The target is a GNAT family acetyltransferase from Eremococcus coleocola.

Target sequence: MYVRPAKTEDLHSIMDIIASARQLLAQDGSDQWQNGEGPNEEILKADIDKQWCQLLIHENKIIGTATLMTEADPFYQEIYVGHWLYPDQPYTTIHRLALDPSVRGQGISRNFVSHLLTLSLNQGYHFVRIDTHPKNRRLQALAASLGFIQSGIIYVAEKPKGLRYVYEKALENN

Starting binder: MKEEFLKYLEEKYGEETAFLIIGVFNQYKNGEKFEALKKHLKNGNKYQKHFAQLSEEDFEELLEIVKKM

Co-folded model of the target and the binder:
């Protein structure tokens, strides 16, 4: 397995993975990416153009997608019920993490995120952030297992909607 | 047990209040700053109304869960 940046020709495959993940979030009782919310073609094209869209490749197949954002996230300007541990440091953010349904539950998410942490460090970033819906227990557990610390709460929509838990991790060179 | 307790909080207090309470206690497990965080939440911040709803029994259970982390 390896990670590479997405290209424009990958867009259809990325959209298929996102659609499958949207269905599974609904089955888990999460309202993430529902009702017209979540990543769309325009957003994913922009991520690809910025080389933020990263693909997990196995046996010449795209089995996962994520956005590794290298610009400050505007939604992180106001943090509630907590404080950023590293407020004045450059950071990457992992968004839109999704795997092909056939590979979920195999530790693949942990491997993919670990690769994204290495990629962040190789690009000169020593801090990584993630946000997730309170009902996304899998991503919360994954973040904790990788040493992320929950730092507070943000809103990605008009309150009280869009409440997300935010996590951060300081990366070490070794 | 933690998953069942979290669901119990959501059903009892509603999603917004439960998510805020859970979010605070999750942060406590990341360090030994619980008493400072507790003071912050009780000293008239805008989230006080959510924590005021929390029964003493549920607060003590959350404390026991966090102490075991």
């Amino acid at each position: 397995m390896y990670v590479r940046p997405a290209k424009t020709e990958d867009l259809h495959s990325i959209m298929d993975i996102i659609a499958s993940a949207r269905q599974l979030l609904a089955q888990d009782g999460s309202d993430q990416w529902q009702n017209g919310e979540g990543p769309n073609e325009e957003i994913l094209k922009a991520d690809i153009d910025k080389q933020w869209c990263q693909l997990l490749i196995h046996e010449n197949k795209i089995i996962g997608t994520a956005t590794l954002m290298t610009e400050a996230d505007p939604f992180y300007q106001e943090i509630y019920v907590g404080h950023w541990l590293y407020p004045d440091q450059p950071y990457t953010t992992i968004h839109r993490l999704a795997l092909d349904p056939s590979v979920r539950g195999q530790g693949i998410s942990r491997n993919f995120v670990s690769h994204l942490l290495t990629l962040s460090l190789n690009q000169g970033y020593h801090f990584v952030r993630i946000d997730t819906h309170p009902k996304n227990r899998r991503l919360q557990a994954l973040a904790a297992s990788l040493g992320f610390i929950q730092s507070g709460i943000i809103y990605v929509a008009e309150k009280p909607k869009g409440l997300r838990y935010v996590y951060e991790k300081a990366l070490e060179n070794n | 047990m933690k998953e069942e307790f979290l669901k119990y909080l959501e059903e009892k207090y509603g999603e917004e209040t439960a998510f805020l309470i859970i979010g605070v206690f999750n942060q406590y497990k990341n360090g030994e700053k619980f008493e400072a965080l507790k003071k912050h939440l009780k000293n008239g911040n805008k989230y006080q109304k959510h924590f005021a709803q929390l029964s003493e029994e549920d607060f003590e259970e959350l404390l026991e869960i966090v102490k075991k982390m």

All structures here were predicted, and every binding outcome was computed from them rather than measured.

## Mutant 1

E16D+H40Y raised predicted affinity and became the working design. On binder helix 2, Asp16 kept the contact Glu16 had made with target Pro160 and added a salt bridge to target Lys161. On helix 3, Tyr40 packed against target Val81, where histidine had found no steady partner. Either replacement could have supplied the gain.

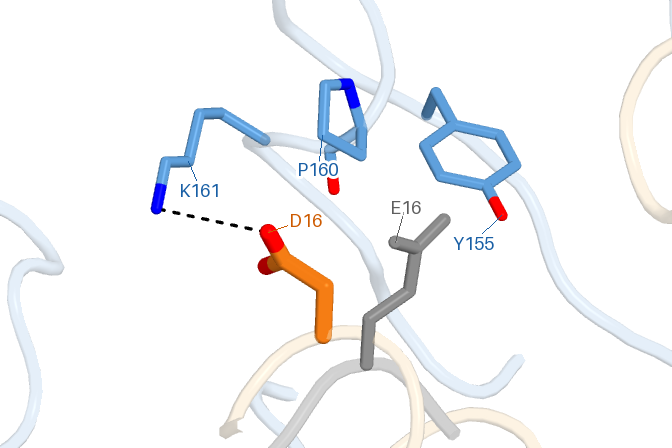
E16D beside target Tyr155, Pro160 and Lys161, with the old side chain gray, the new one orange and target residues blue. Only one of the repeated predictions is pictured each time, with dashes for its possible hydrogen bonds; a bond that most other predictions lack is treated as absent in the text.

## Mutant 2

E10D underperformed in silico and was dropped. Glu10, on binder helix 1, had formed a salt bridge with target Lys135. Aspartate carries the same charge but is one carbon shorter, and it apparently could not reach.

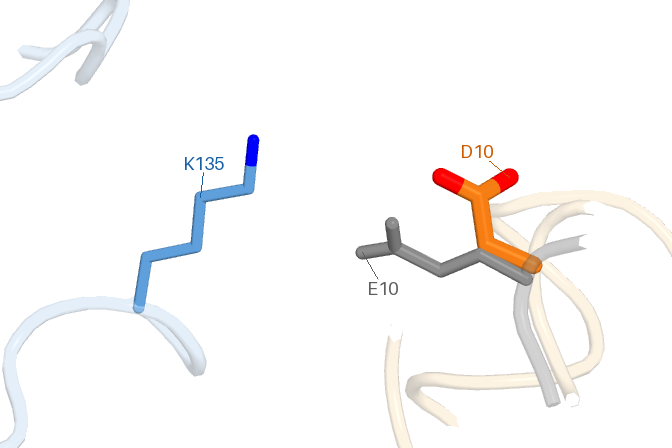
E10D with target Lys135.

## Mutant 3

D16I+V24Y was predicted to be severely damaging and was discarded. Binder Asp16 had paired with target Lys161, and Val24 had rested on target Val81. Removing the charge or crowding that contact with a large ring could have been responsible, but the mutant had no reliable docked arrangement to inspect.

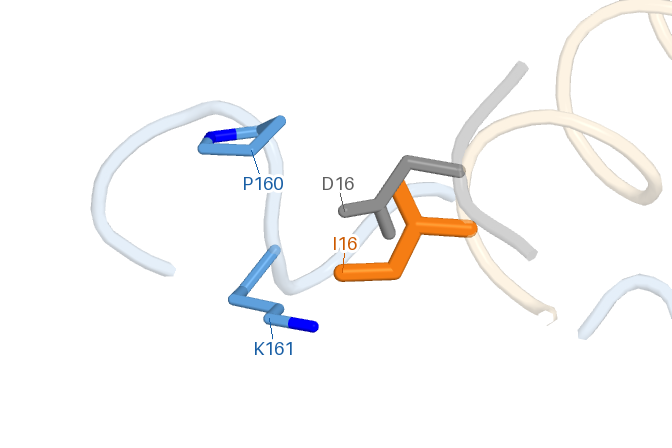
D16I laid onto the earlier design's pose, with target Pro160 and Lys161.

## Mutant 4

The calculation disfavored E3F+Y40D, so it was not kept. On binder helix 1, Phe3 lay against target Arg137, which Glu3 had only grazed. Asp40, however, lost the tyrosine's packing on target Val81. A small charged group is a poor partner for valine, which may have outweighed the new contact.

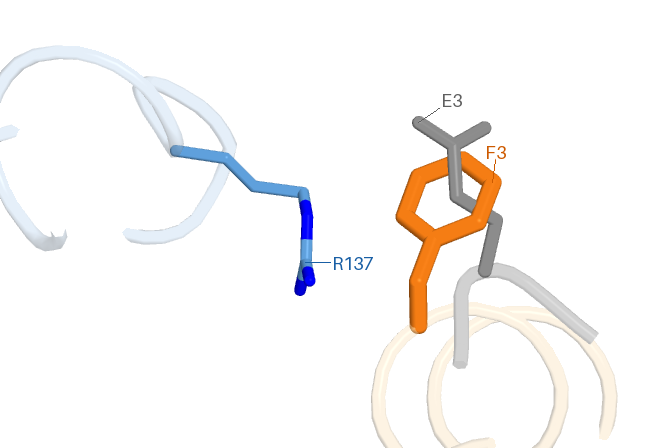
E3F with target Arg137.

## Mutant 5

With E10R, predicted affinity fell sharply, and the working design stayed as it was. No trustworthy pose emerged. The replacement put a positive charge where binder Glu10 had paired with target Lys135, so repulsion is a plausible cause.

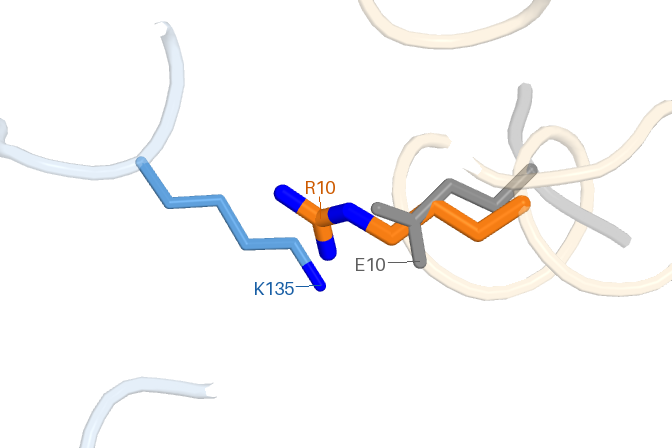
E10R laid onto the earlier design's pose, with target Lys135.

## Mutant 6

N26R+Q27H, on binder helix 2, was predicted to be harmful and was set aside. Arg26 hydrogen-bonded to target Gln140 instead of Asn26's partner, Gln150. His27 traded Gln27's hydrogen bond to the target's Val81 backbone for bonds to the backbone of Gln150 and Ser151, and packed on Val81, Gly82 and Ser151. Binder Gly23 also lost its backbone hydrogen bond to target Tyr165. The new polar contacts seemingly did not repay those surrendered.

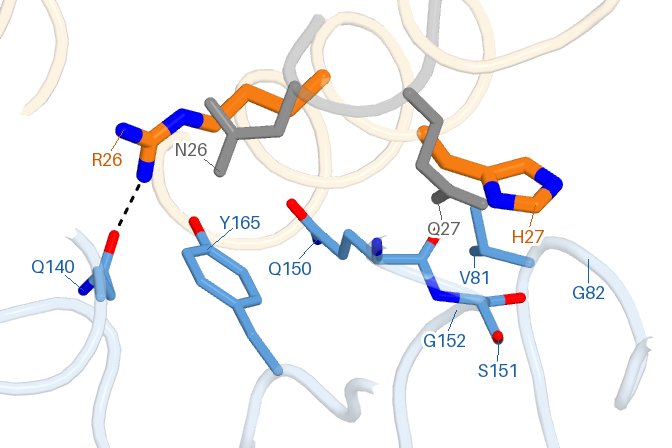
N26R+Q27H with target Val81, Gly82, Gln140, Gln150, Ser151 and Tyr165.

## Mutant 7

N26Q+Q27L raised predicted affinity greatly and became the working design. Binder Gln26 preserved the hydrogen bond to target Gln150 and also packed against it. Leu27 gave up glutamine's backbone hydrogen bond but settled against target Val81 and the strand from Gln150 to Ile153. That patch seems to suit a branched hydrophobic side chain, although neither replacement was tried alone. Binder Glu32 also gained a hydrogen bond to target His83, and Tyr40 reached target Tyr80.

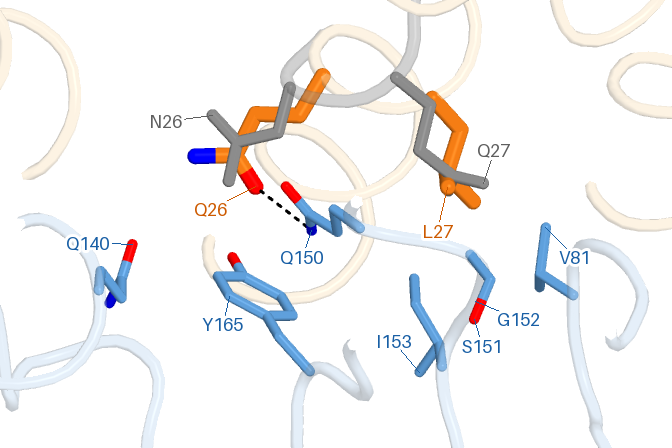
N26Q+Q27L with target Val81, Gln150, Ser151, Gly152 and Ile153.

## Mutant 8

F19Y was predicted to be tolerated, but brought no gain and was not adopted. On binder helix 2, either ring packed against target His133, Pro134, Lys135 and Leu163, with a backbone hydrogen bond to target Tyr165. The added hydroxyl found no new partner.

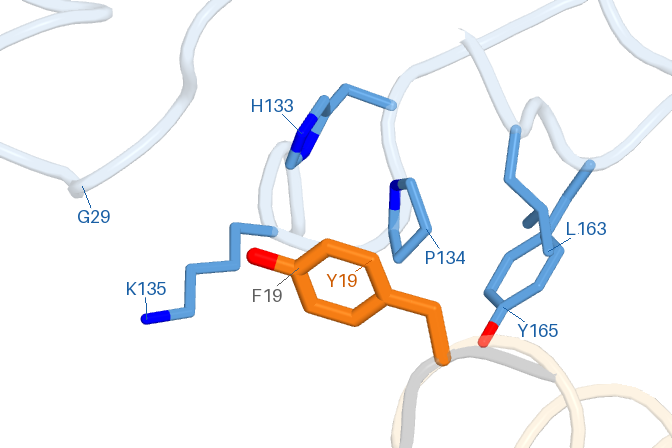
F19Y with target His133, Pro134, Lys135, Leu163 and Tyr165.

## Mutant 9

E3D+E32S underperformed the working design in silico and was dropped. Binder Asp3 made a salt bridge with target Arg137, which glutamate had hardly touched. In a binder loop, Ser32 lost Glu32's hydrogen bond to target His83, probably being too short. That loss, along with Leu27 slipping off target Ile153, may have cost more than the bridge returned.

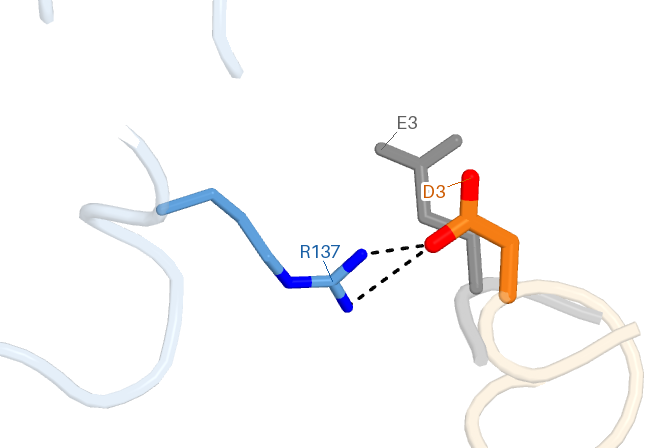
E3D with target Arg137.

## Mutant 10

Predicted affinity fell with L20A+Y40F, which was not carried forward. Binder Leu20, on helix 2, had packed against target Tyr80, Ile153 and Leu163, whereas alanine only brushed the latter two. Phe40 retained the tyrosine's contacts with target Tyr80 and Val81, making the lost hydrophobic bulk at position 20 the likelier cause. Binder Asp16 also lost its hold on target Pro160 and Lys161.

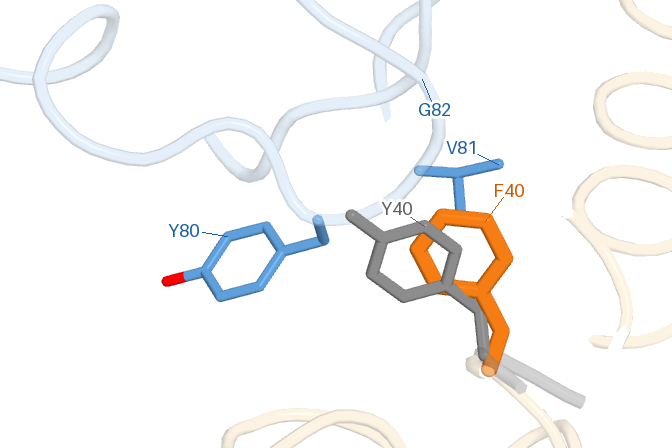
Y40F with target Tyr80, Val81 and Gly82.

## Mutant 11

L27F+L37E was disfavored by the calculation and left behind. Binder Phe27 kept target Ser151 and Gly152 and gained Gly82, but lost leucine's contacts with Val81, Gln150 and Ile153. The flat ring may have fitted less well. On binder helix 3, Leu37 had just skimmed target Val81, and glutamate made no lasting contact. Their shares of the loss could not be separated.

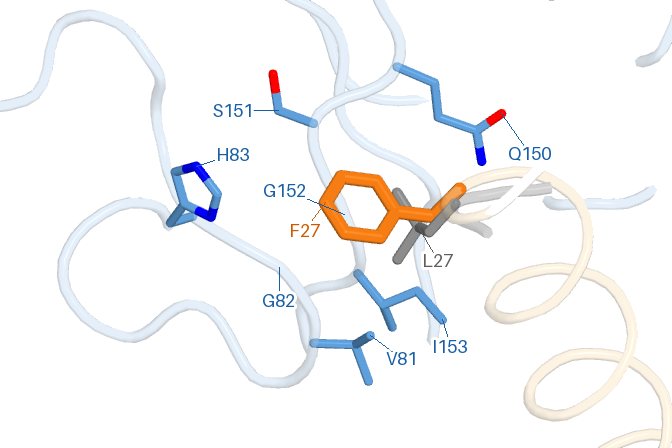
L27F with target Val81, Gly82, Gln150, Ser151, Gly152 and Ile153.

## Mutant 12

E15D+Y40W was predicted to be harmful, leaving the working design unchanged. On binder helix 2, Glu15 had formed a salt bridge with target Lys135 while sitting near the like-charged target Asp31, and Asp15 did neither. Trp40 kept the packing on target Tyr80 and Val81 and added a hydrogen bond to the Tyr80 backbone. Binder Leu27 lost target Ile153, so the larger ring may have disturbed the fit nearby.

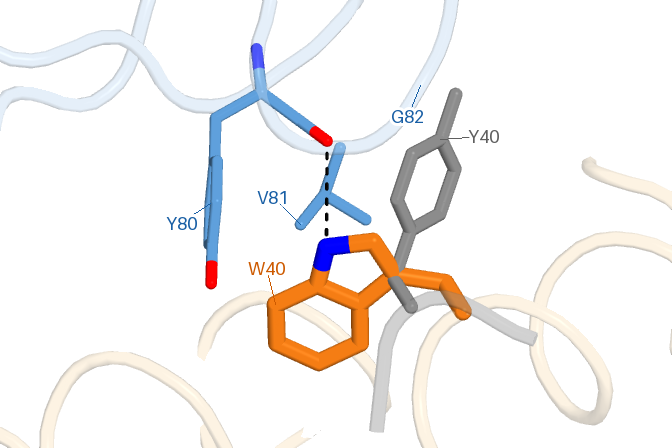
Y40W with target Tyr80, Val81 and Gly82.

## Mutant 13

K46R left predicted affinity about level and was not kept. In a binder loop, Lys46 had no steady partner, while arginine formed salt bridges with target Glu78 and Glu158. Across the interface, binder Glu10 lost target Lys135, and Phe19 lost target His133 and Leu163. The gains and losses may have cancelled.

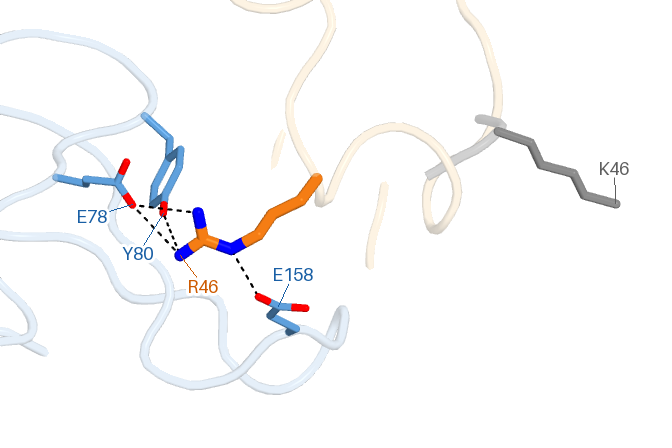
K46R with target Glu78, Tyr80 and Glu158, the old binder laid onto the new pose.

## Mutant 14

E3D+E15D was predicted to be harmless, though no improvement, and was not adopted. Binder Asp3 again bridged to target Arg137, and Asp15 again lost target Lys135. Unless these effects offset each other, both replacements were mild, which would point to E32S and Y40W as the costly ones in mutants 9 and 12.

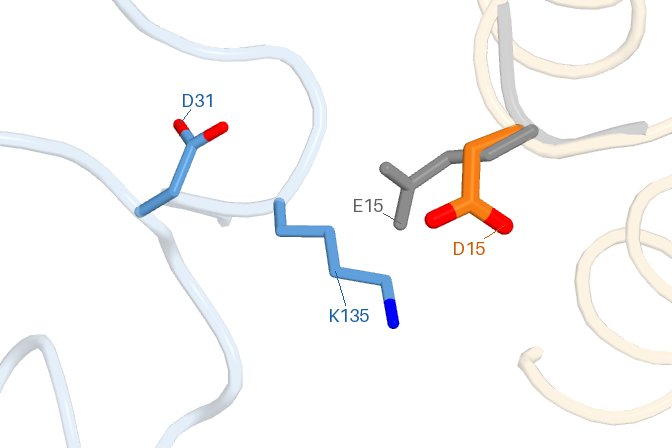
E15D with target Asp31 and Lys135.

## Mutant 15

L6A outperformed the working design in silico and took its place. Neither leucine nor alanine at this position on binder helix 1 touched the target steadily, so direct contacts did not explain the gain. A subtle repacking is possible, since binder Glu15 gained a salt bridge to target Lys161 and Asn45 reached target Tyr80. Binder Glu10 lost its bridge to target Lys135, and Phe19 lost target His133 and Leu163, so those contacts were apparently dispensable here.

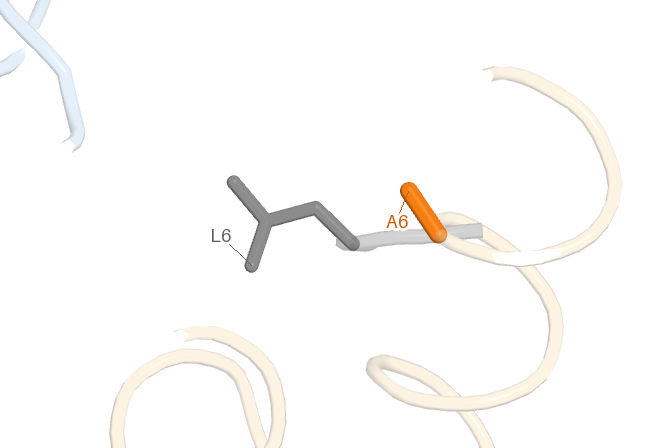
L6A, with no target residue close enough to be drawn.

## Mutant 16

N30D caused a large fall in predicted affinity and was rejected. Asn30, on binder helix 2, had hydrogen-bonded to the backbone of target Gln150. Asp30 made no stable contact, the pose shifted, and binder Asp16 lost its salt bridge to target Lys161. Asparagine's amide can donate a hydrogen bond to a backbone carbonyl and charged aspartate cannot, which probably explains the sensitivity.

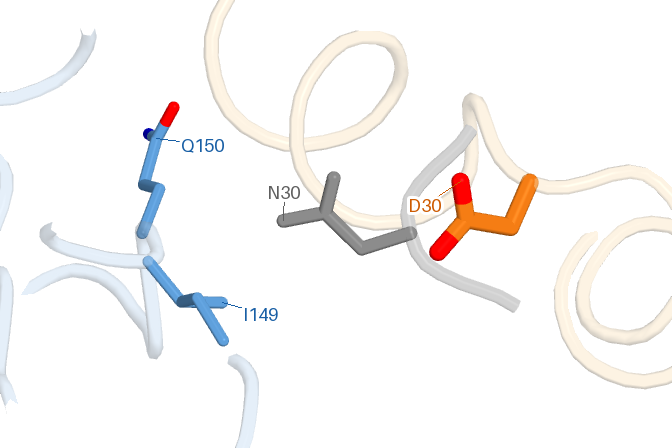
N30D with target Ile149 and Gln150.

## What the predictions favor

The best design was mutant 15, carrying L6A+E16D+N26Q+Q27L+H40Y. It far outperformed the starting binder in silico and had a confidently modelled interface.

Final binder: MKEEFAKYLEEKYGEDTAFLIIGVFQLYKNGEKFEALKKYLKNGNKYQKHFAQLSEEDFEELLEIVKKM

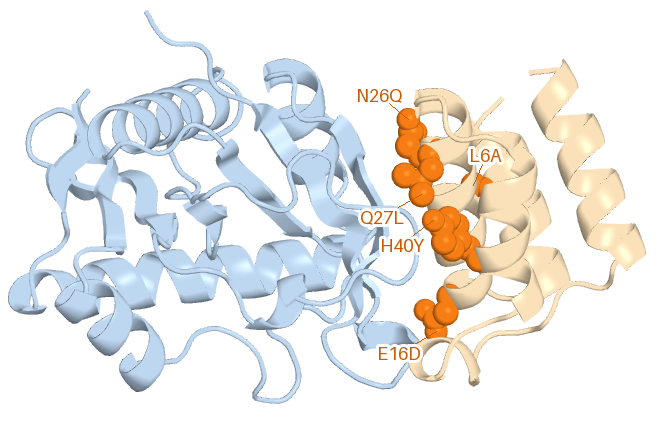
The whole final complex, with the target pale blue, the binder pale orange and side chains that differ from the start as orange spheres.

Binder helix 2 carried much of the interface. The predictions favor acidic residues at 15 and 16 facing target Lys135 and Lys161, phenylalanine or tyrosine at 19 against target Pro134 and Lys135, and leucine at 20 against target Leu163. Along the target's Gln150 strand, they favor Gln26 together with Leu27, followed by the neutral amide of Asn30.

Beyond that helix, they favor tyrosine at binder position 40 beside target Val81, alanine at 6, and glutamate at 10 and probably 32. In the final model, binder Tyr47, Gln48, His50 and Phe51 also covered the target surface around Tyr155 and Pro160, though none was ever replaced.

The clearest replacements to avoid are aspartate at binder position 30 and arginine or aspartate at 10. On weaker evidence from paired replacements, the calculations also disfavor D16I+V24Y, alanine at 20, histidine or phenylalanine at 27, and aspartate or tryptophan at 40. Extra salt bridges from positions 3 and 46 brought no net predicted gain.